The binder covered a surface made of helix faces, neighbouring strands and a loop on its target, an acyl-ACP thioesterase N-terminal hotdog domain-containing protein from Flavobacteriia.

Target sequence: MFEKKIRVQQSDLDQLEHVNNVKYVDWVQDIALEHWNKKAPLEMQEKWVWVMTKHCIEYRKASFLGNTISVKTYLESSNGAMATRIVEFYNESDNKASVTSTTSWCLLDASTFKPKRIPEDVSAVFIE

The starting design was a helical minibinder of 64 residues: GFHELYQELLRAPPEDEPRRRRLRAELRALVAEIERSGDPDAFFPRAFAGEIQRQIDKMEREAQ

The two are predicted to dock like this:
Amino acid sequence: MFEKKIRVQQSDLDQLEHVNNVKYVDWVQDIALEHWNKKAPLEMQEKWVWVMTKHCIEYRKASFLGNTISVKTYLESSNGAMATRIVEFYNESDNKASVTSTTSWCLLDASTFKPKRIPEDVSAVFIE
Amino acid sequence: GFHELYQELLRAPPEDEPRRRRLRAELRALVAEIERSGDPDAFFPRAFAGEIQRQIDKMEREAQ
């Protein structure tokens, strides 16, 4: 489990004064990279690249200027070269996620850009 | 390769803006070259290039 907090700013809003749906897509990519960059050793970051191949996102409840959003993410599963990541966005103290994301990620060899089976040491980076 | 340049940018000291600007410019040129290729088999390099472009754009906004 990896998590952070985001304070909603004016630049995050759409014309209806709630967080832009596209902004959540941006935040999903950000926290996935932050998780990898914070947990993976630099040598591992040099050797491996992750590319998103599928994004499913569900918007259940709007968030507004000044809200604090708790973002939580983890790998749900992996198989071969592919991993499935969950990202959950909780507004303020809500106990249900306002937005949830499921993403599929492919591990690539950084020198060839070809898919490679996820080594156990790489998958272990995301455990916690 | 352009992954190596990206890693070099991530390692560059935050206060060394001239070096970081040069690295961002080199990376933008490589991204543009990949986008011009039109090779359908280049999906993974193009997808990674797109993410690099997104990250560079964020860095430049934060530097302003």
């Amino acid at each position: 489990m990896f998590e952070k907090k985001i304070r909603v700013q004016q630049s995050d809003l759409d014309q209806l004064e709630h967080v832009n749906n596209v902004k959540y897509v941006d935040w999903v990519q950000d926290i996935a990279l932050e998780h990898w960059n914070k947990k993976a050793p630099l040598e591992m970051q040099e050797k491996w690249v992750w590319v998103m191949t599928k994004h499913c996102i569900e918007y259940r409840k709007a968030s507004f200027l000044g809200n604090t959003i708790s973002v939580k993410t983890y790998l749900e599963s992996s198989n071969g070269a592919m991993a499935t990541r969950i990202v959950e966005f909780y507004n303020e103290s809500d106990n249900k996620a306002s937005v949830t994301s499921t993403t599929s990620w492919c591990l690539l060899d950084a020198s060839t850009f070809k898919p490679k089976r996820i080594p156990e040491d790489v998958s272990a980076v995301f455990i916690e | 390769g352009f992954h190596e340049l990206y890693q070099e940018l991530l390692r560059a000291p935050p206060e060394d803006e001239p070096r970081r600007r040069r690295l961002r410019a080199e990376l933008r040129a490589l991204v543009a070259e990949i986008e011009r290729s039109g090779d359908p088999d280049a999906f993974f390099p193009r997808a990674f290039a797109g993410e690099i472009q997104r990250q560079i754009d964020k860095m430049e906004r934060e530097a302003q």

Every structure and every effect on binding described here came from computation, not from experiment. Each step altered the working design, the best one up to that point, and was compared with it.

## Step 1: position 45

Pro45, in the binder's third helix, was changed to Ile. The starting design had no reliable placement on the target, so the proline's contacts were unknown.

Following Pro45 to Ile, the complex was predicted to be more stable, and the substitution was kept. The binder now took a defined position, with Ile45 against the target's Phe113. A hydrophobic side chain suits an aromatic ring, and removing proline may also have steadied the helix.

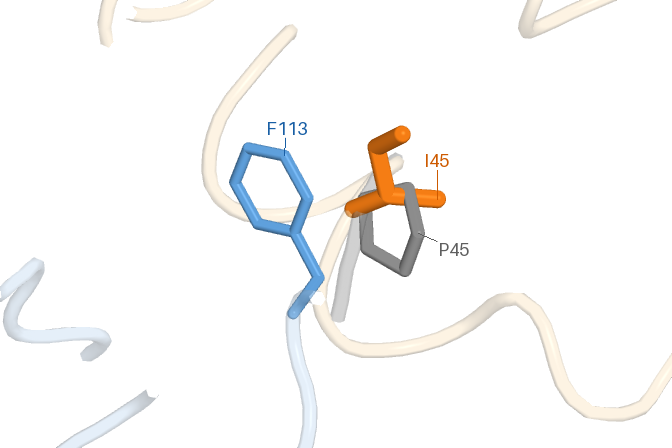
Pro45 to Ile beside the target's Phe113, with the old side chain gray, the new one orange and target residues blue. Each close-up shows one of several predicted models, with close polar atoms joined by dashes; only those that persist from model to model count as bonds in the text.

## Step 2: position 3

His3, in the binder's first helix, was changed to Leu. It had hydrogen-bonded to the backbone of the target's Gln45 and Glu46 and rested against Glu46, Val49 and Ala110.

The substitution weakened predicted binding and was dropped. The model no longer placed the binder reliably, perhaps because leucine's side chain cannot form hydrogen bonds.

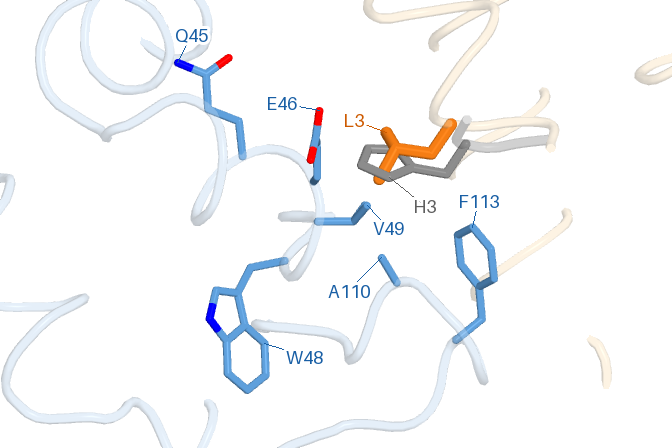
His3 to Leu, with the target's Gln45, Glu46, Trp48, Val49, Ala110 and Phe113.

## Step 3: positions 7 and 54

The binder's Gln7 was changed to Asn, and Arg54 to Lys. Gln7, in the first helix, had grazed the target's Gln45 and Glu46. Arg54, in the third, had formed salt bridges with Asp26 and Asp30 and lain against Gln29.

Bearing these substitutions, the binder was expected to bind much less strongly, and both were discarded. Its placement became uncertain. Lysine keeps the charge but lacks arginine's broad hydrogen-bonding group, a plausible cost, though Asn7 may have contributed.

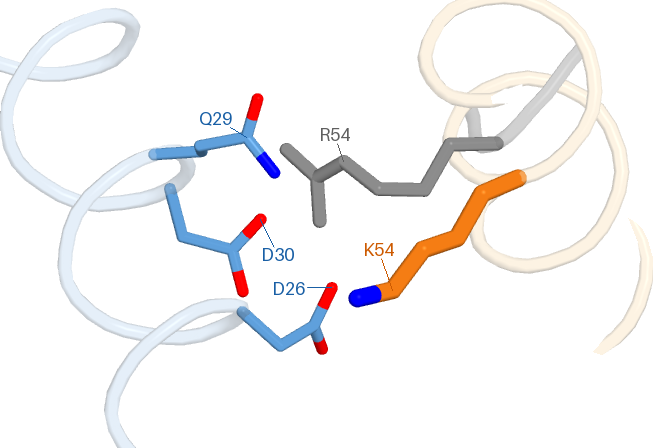
Arg54 to Lys, laid onto the earlier design's pose, with the target's Asp26, Gln29 and Asp30.

## Step 4: position 54

The binder's Arg54, still paired with the target's Asp26 and Asp30, was changed to Tyr.

As for this variant, the binder ended up binding worse in the model, so arginine stayed. No dependable arrangement emerged. A neutral ring probably made a poor partner for the acidic patch.

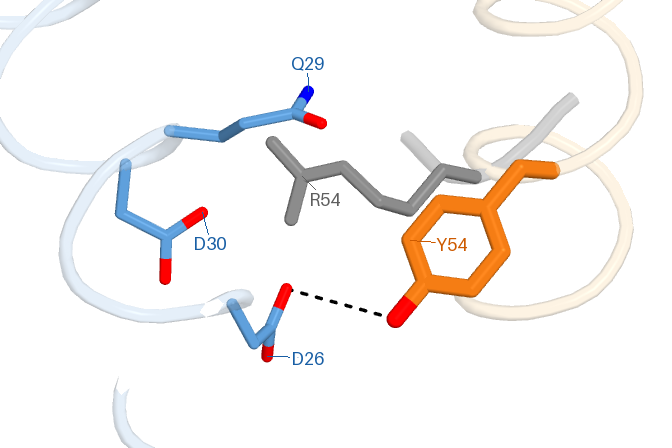
Arg54 to Tyr, with the target's Asp26, Gln29 and Asp30.

## Step 5: positions 3 and 58

The binder's His3 was changed to Glu, and Lys58 to Arg. His3 had bonded to the target's backbone at Gln45 and Glu46, while Lys58, in the third helix, had formed salt bridges with Asp26 and Asp30.

For this variant, the predicted strength of binding shrank sharply, and neither substitution was kept. The binder again lacked a settled position. Glu3 may have been repelled by the target's Glu46, but its effect could not be separated from that of Arg58.

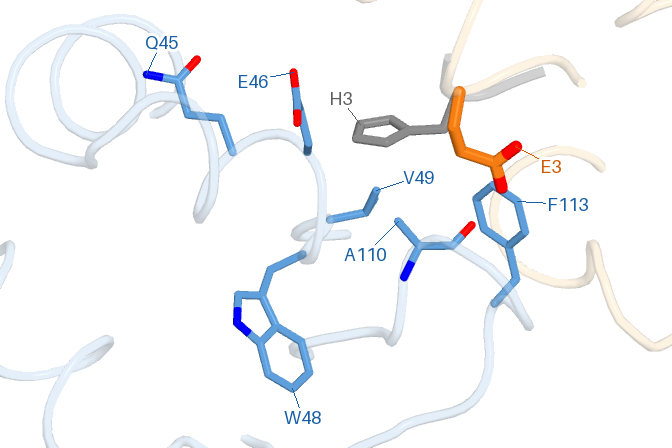
His3 to Glu, laid onto the earlier design's pose, with the target's Gln45, Glu46, Trp48, Val49, Ala110 and Phe113.

## Step 6: position 51

Glu51, in the binder's third helix, was changed to Asn. It had only brushed the target's Gln29 and Leu33.

Following the substitution, the modelled complex was less stable, and Glu51 remained. The binder's placement became unreliable, which such faint contacts did not explain. Asparagine's shorter reach or weaker helix preference may have mattered.

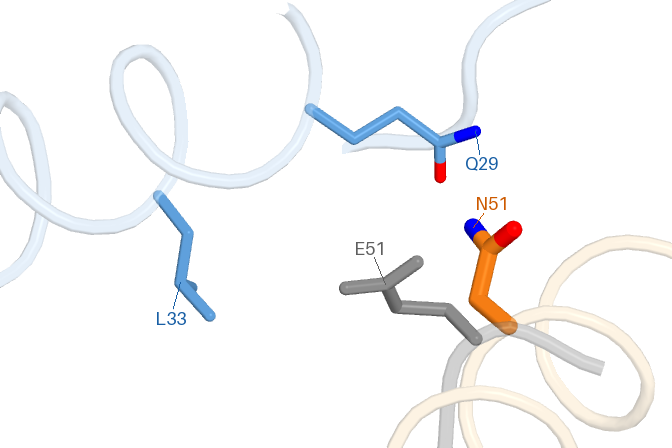
Glu51 to Asn, with the target's Gln29 and Leu33.

## Step 7: position 48

Phe48, in the binder's third helix, was changed to Tyr. Its ring had sat against the target's Val49 and Phe113.

Phe48 to Tyr strengthened predicted binding and joined the working design. Tyrosine kept the same partners. Elsewhere, the binder's Glu51 gained a hydrogen bond to the target's Gln29 and packed against Leu33, which the binder's Gln55 ceased to do. The benefit may have come from this adjustment, since the hydroxyl showed no bond of its own.

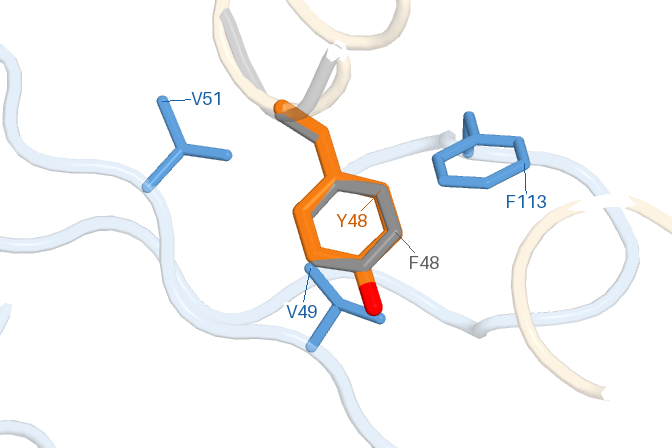
Phe48 to Tyr, with the target's Val49, Val51 and Phe113.

## Step 8: positions 7 and 51

The binder's Gln7 was changed to Leu, and Glu51 to Gln. Gln7 had leaned on the target's Gln45, while Glu51 had hydrogen-bonded to Gln29 and touched Leu33.

Bearing both substitutions, the binder was predicted to bind more strongly, and both were carried forward. Leu7 lay against the target's Glu46. Gln51 hydrogen-bonded to the backbone of the target's Trp50 and Met52 and packed against its Val51. An amide can both donate and accept hydrogen bonds, which suits an exposed strand, though neither substitution was tested alone.

The binder's Arg54 meanwhile traded its salt bridges for a hydrogen bond to the target's Gln29, and His3 lost its bond to the Glu46 backbone.

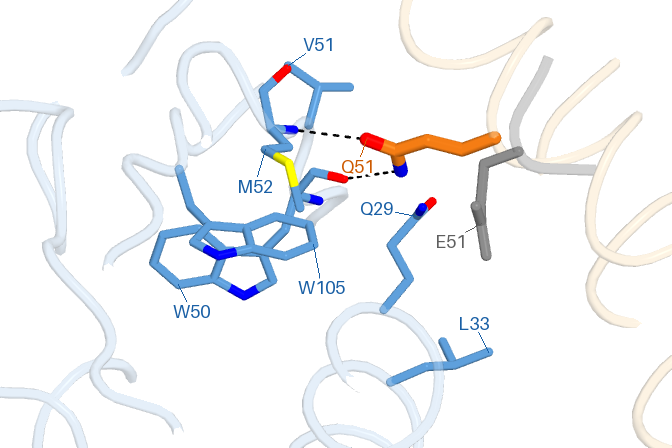
Glu51 to Gln, with the target's Gln29, Leu33, Trp50, Val51, Met52 and Trp105.

## Step 9: position 37

Ser37, in the binder's second helix, was changed to Asn. It had made no lasting contact with the target.

As for Ser37 to Asn, the binder ended up binding about as well as before in the model, and serine stayed. Asparagine made no lasting contact either, probably because the position lay outside the interface.

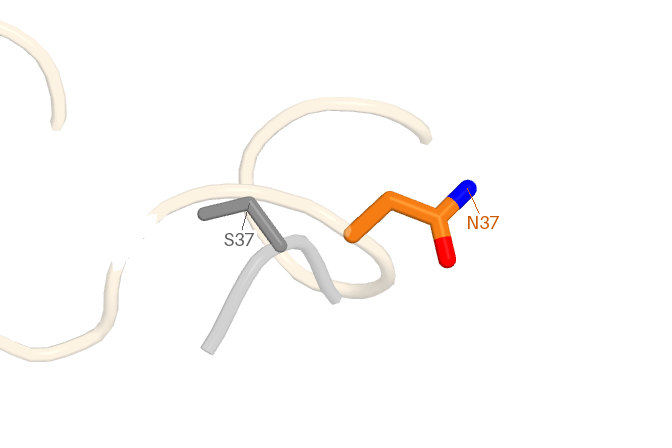
Ser37 to Asn, with no target residue close enough to be drawn.

## Step 10: positions 47 and 55

In the binder's third helix, Ala47 was changed to Phe, and Gln55 to Ile. Ala47 had packed against the target's Val51, and Gln55, in this working design, against Leu33.

For this variant, the computed strength of binding shrank, and the pair was dropped. Phe47 still met the target's Val51, while Ile55 only skimmed Leu33. The ring may have been too bulky, or isoleucine a poor fit.

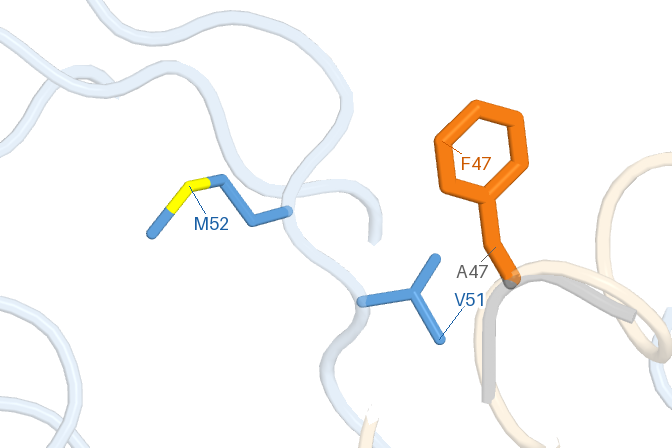
Ala47 to Phe, with the target's Val51 and Met52.

## Step 11: position 10

Leu10, in the binder's first helix, was changed to Gly. It had lightly touched the target's Asn37.

Following Leu10 to Gly, the complex was predicted to be less stable, so leucine was retained. Glycine made no persistent contact. So little was lost at the interface that a loosened helix or binder core seemed the likelier cause.

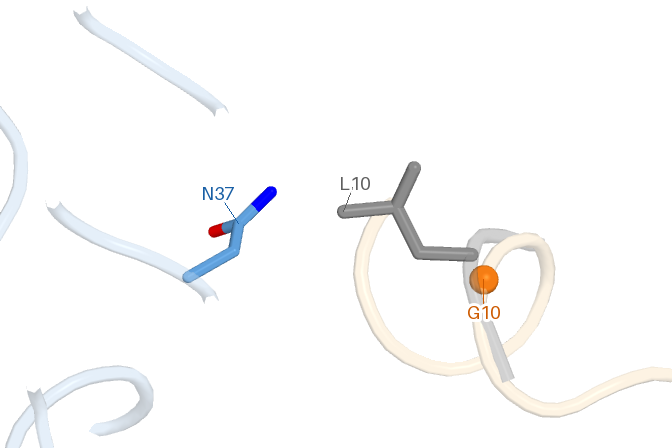
Leu10 to Gly, with the target's Asn37.

## Step 12: positions 2 and 44

The binder's Phe2 was changed to Ile, and Phe44 to Asn. Phe2, in the first helix, had grazed the target's Phe113. Phe44, in the third, had rested on Cys106, Leu108 and Pro115.

Together the substitutions strengthened modelled binding, and both were adopted. Ile2 remained marginal. Asn44 packed against the target's Leu108 and Phe113 and hydrogen-bonded to the Phe113 backbone. That bond may have outweighed the lost aromatic packing, although Ile2 could share the credit.

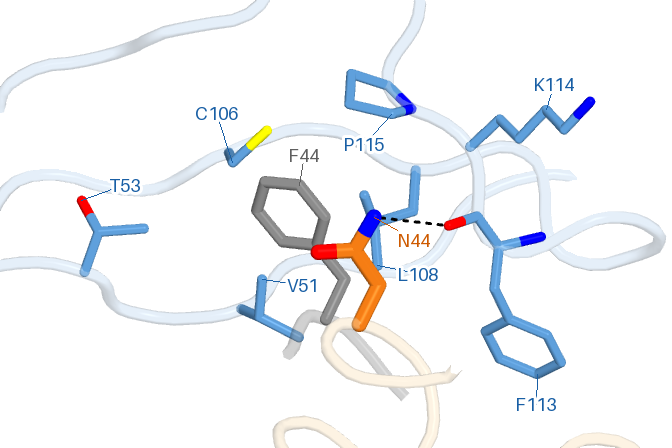
Phe44 to Asn, with the target's Val51, Thr53, Cys106, Leu108, Phe113, Lys114 and Pro115.

## Step 13: positions 6 and 55

Tyr6, in the binder's first helix, was changed to Phe, and Gln55 to Val. Both had faintly touched the target's Leu33, and Gln55 also Gln29 and Asp30.

Bearing these substitutions, the binder was expected to bind more strongly, and it became the working design. Both new residues only brushed Leu33, but the binder's Arg54 regained its salt bridge with the target's Asp30. The pair may have helped indirectly, by letting that arginine settle.

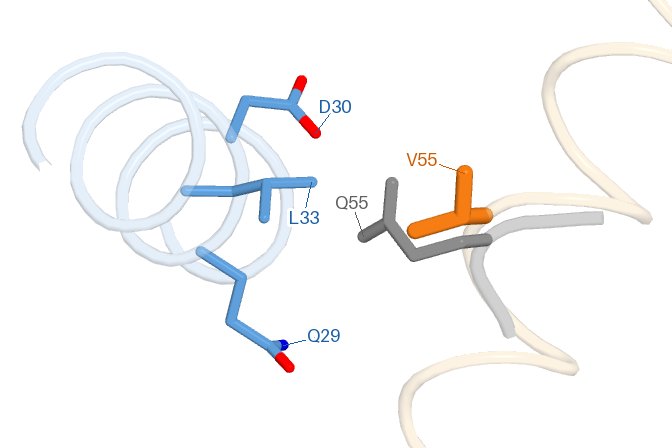
Gln55 to Val, with the target's Gln29, Asp30 and Leu33.

## Step 14: positions 51 and 55

The binder's Gln51 was changed to Thr, and Val55 to Ile. Gln51 had bonded to the backbone of the target's Trp50 and Met52 and touched its Val51, while Val55 had skimmed Leu33.

As for this pair, the binder ended up with far worse predicted binding, and both were rejected. Thr51 held no steady contact, and Ile55 stayed peripheral. The binder's Ala47 also parted from the target's Val51, and Arg54 lost its salt bridge with Asp30. Threonine was probably too short to reach the strand, though isoleucine may have added to the loss.

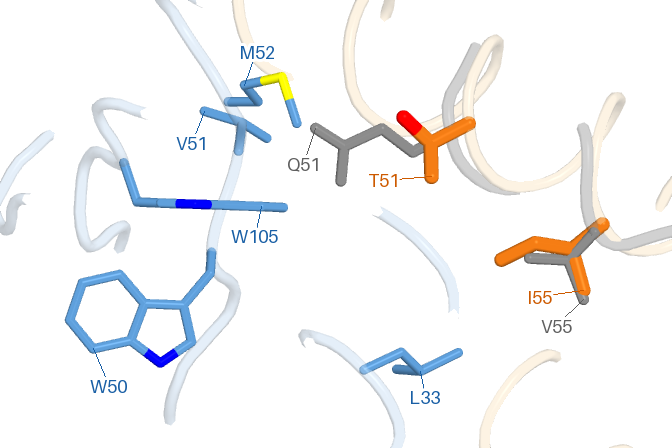
Gln51 to Thr and Val55 to Ile, with the target's Leu33, Trp50, Val51, Met52 and Trp105.

## Step 15: position 45

The binder's Ile45, which lay against the target's Phe113, was changed to Pro.

For this variant, the predicted strength of binding shrank greatly, and isoleucine stayed. Proline still packed against Phe113, so the contacts alone gave no explanation. In keeping with step 1, its rigid ring may have distorted the helix or fitted Phe113 less well.

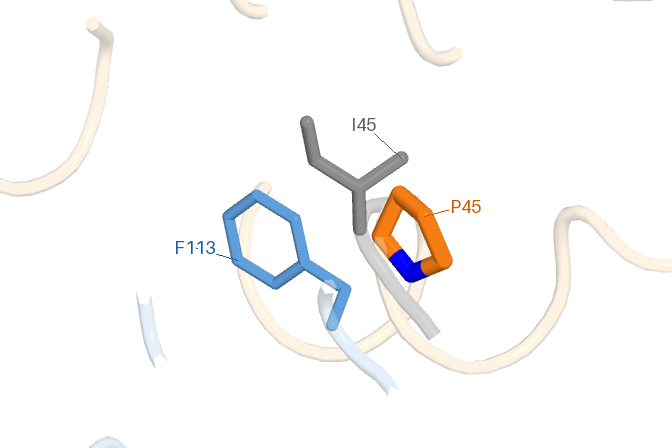
Ile45 to Pro, with the target's Phe113.

## Step 16: position 36

Arg36, in the binder's second helix, was changed to Ala. It had no stable contact with the target.

Following Arg36 to Ala, the modelled complex was about equally stable, and the substitution was not taken up. Alanine likewise stayed clear of the target, suggesting that this side chain contributed little.

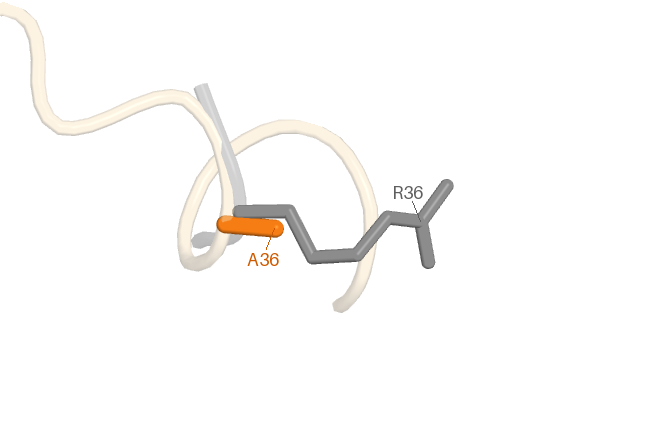
Arg36 to Ala, with no target residue close enough to be drawn.

## The resulting design and its interface

The best design came from step 13: GIHELFLELLRAPPEDEPRRRRLRAELRALVAEIERSGDPDAFNIRAYAGQIQRVIDKMEREAQ

It carried Ile2, Phe6, Leu7, Asn44, Ile45, Tyr48, Gln51 and Val55 as substitutions. It was predicted to bind far better than the start, with a confidently modelled interface.

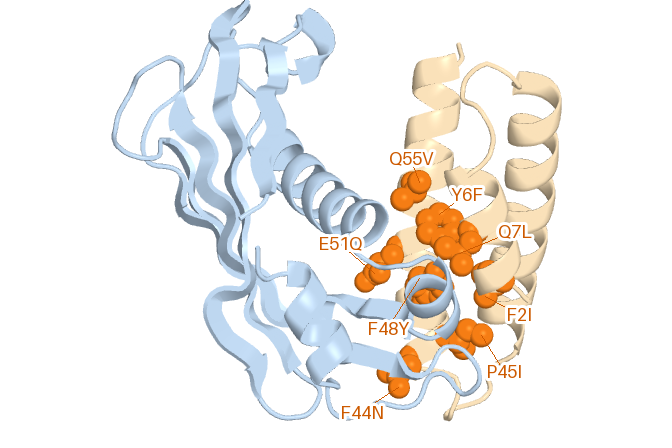
The whole final complex, with the target pale blue, the binder pale orange and side chains that differ from the start as orange spheres.

The predictions favored hydrophobic packing from the binder's third helix, with Ile45 on the target's Phe113, Tyr48 across Val49, Val51 and Phe113, and a small Ala47 against Val51. Around that patch, they favored polar side chains able to reach the target's backbone: His3 to Gln45, Asn44 to Phe113, and Gln51 to Trp50 and Met52.

The target's Asp26 and Asp30 were best met by the binder's positive Arg54 and Lys58, although Lys58 also lay near the like-charged Lys23. Along the first helix, Leu7 packed against the target's Gln45 and Glu46, while Arg11, never varied, touched Leu42 and paired with Glu46.

The predictions disfavored proline at binder position 45, glycine at 10, shorter side chains at 51, and the replacements tried for His3 and Arg54. Phe47, Ile55, Asn7 and Arg58 appeared only in losing pairs, so their individual costs remained uncertain.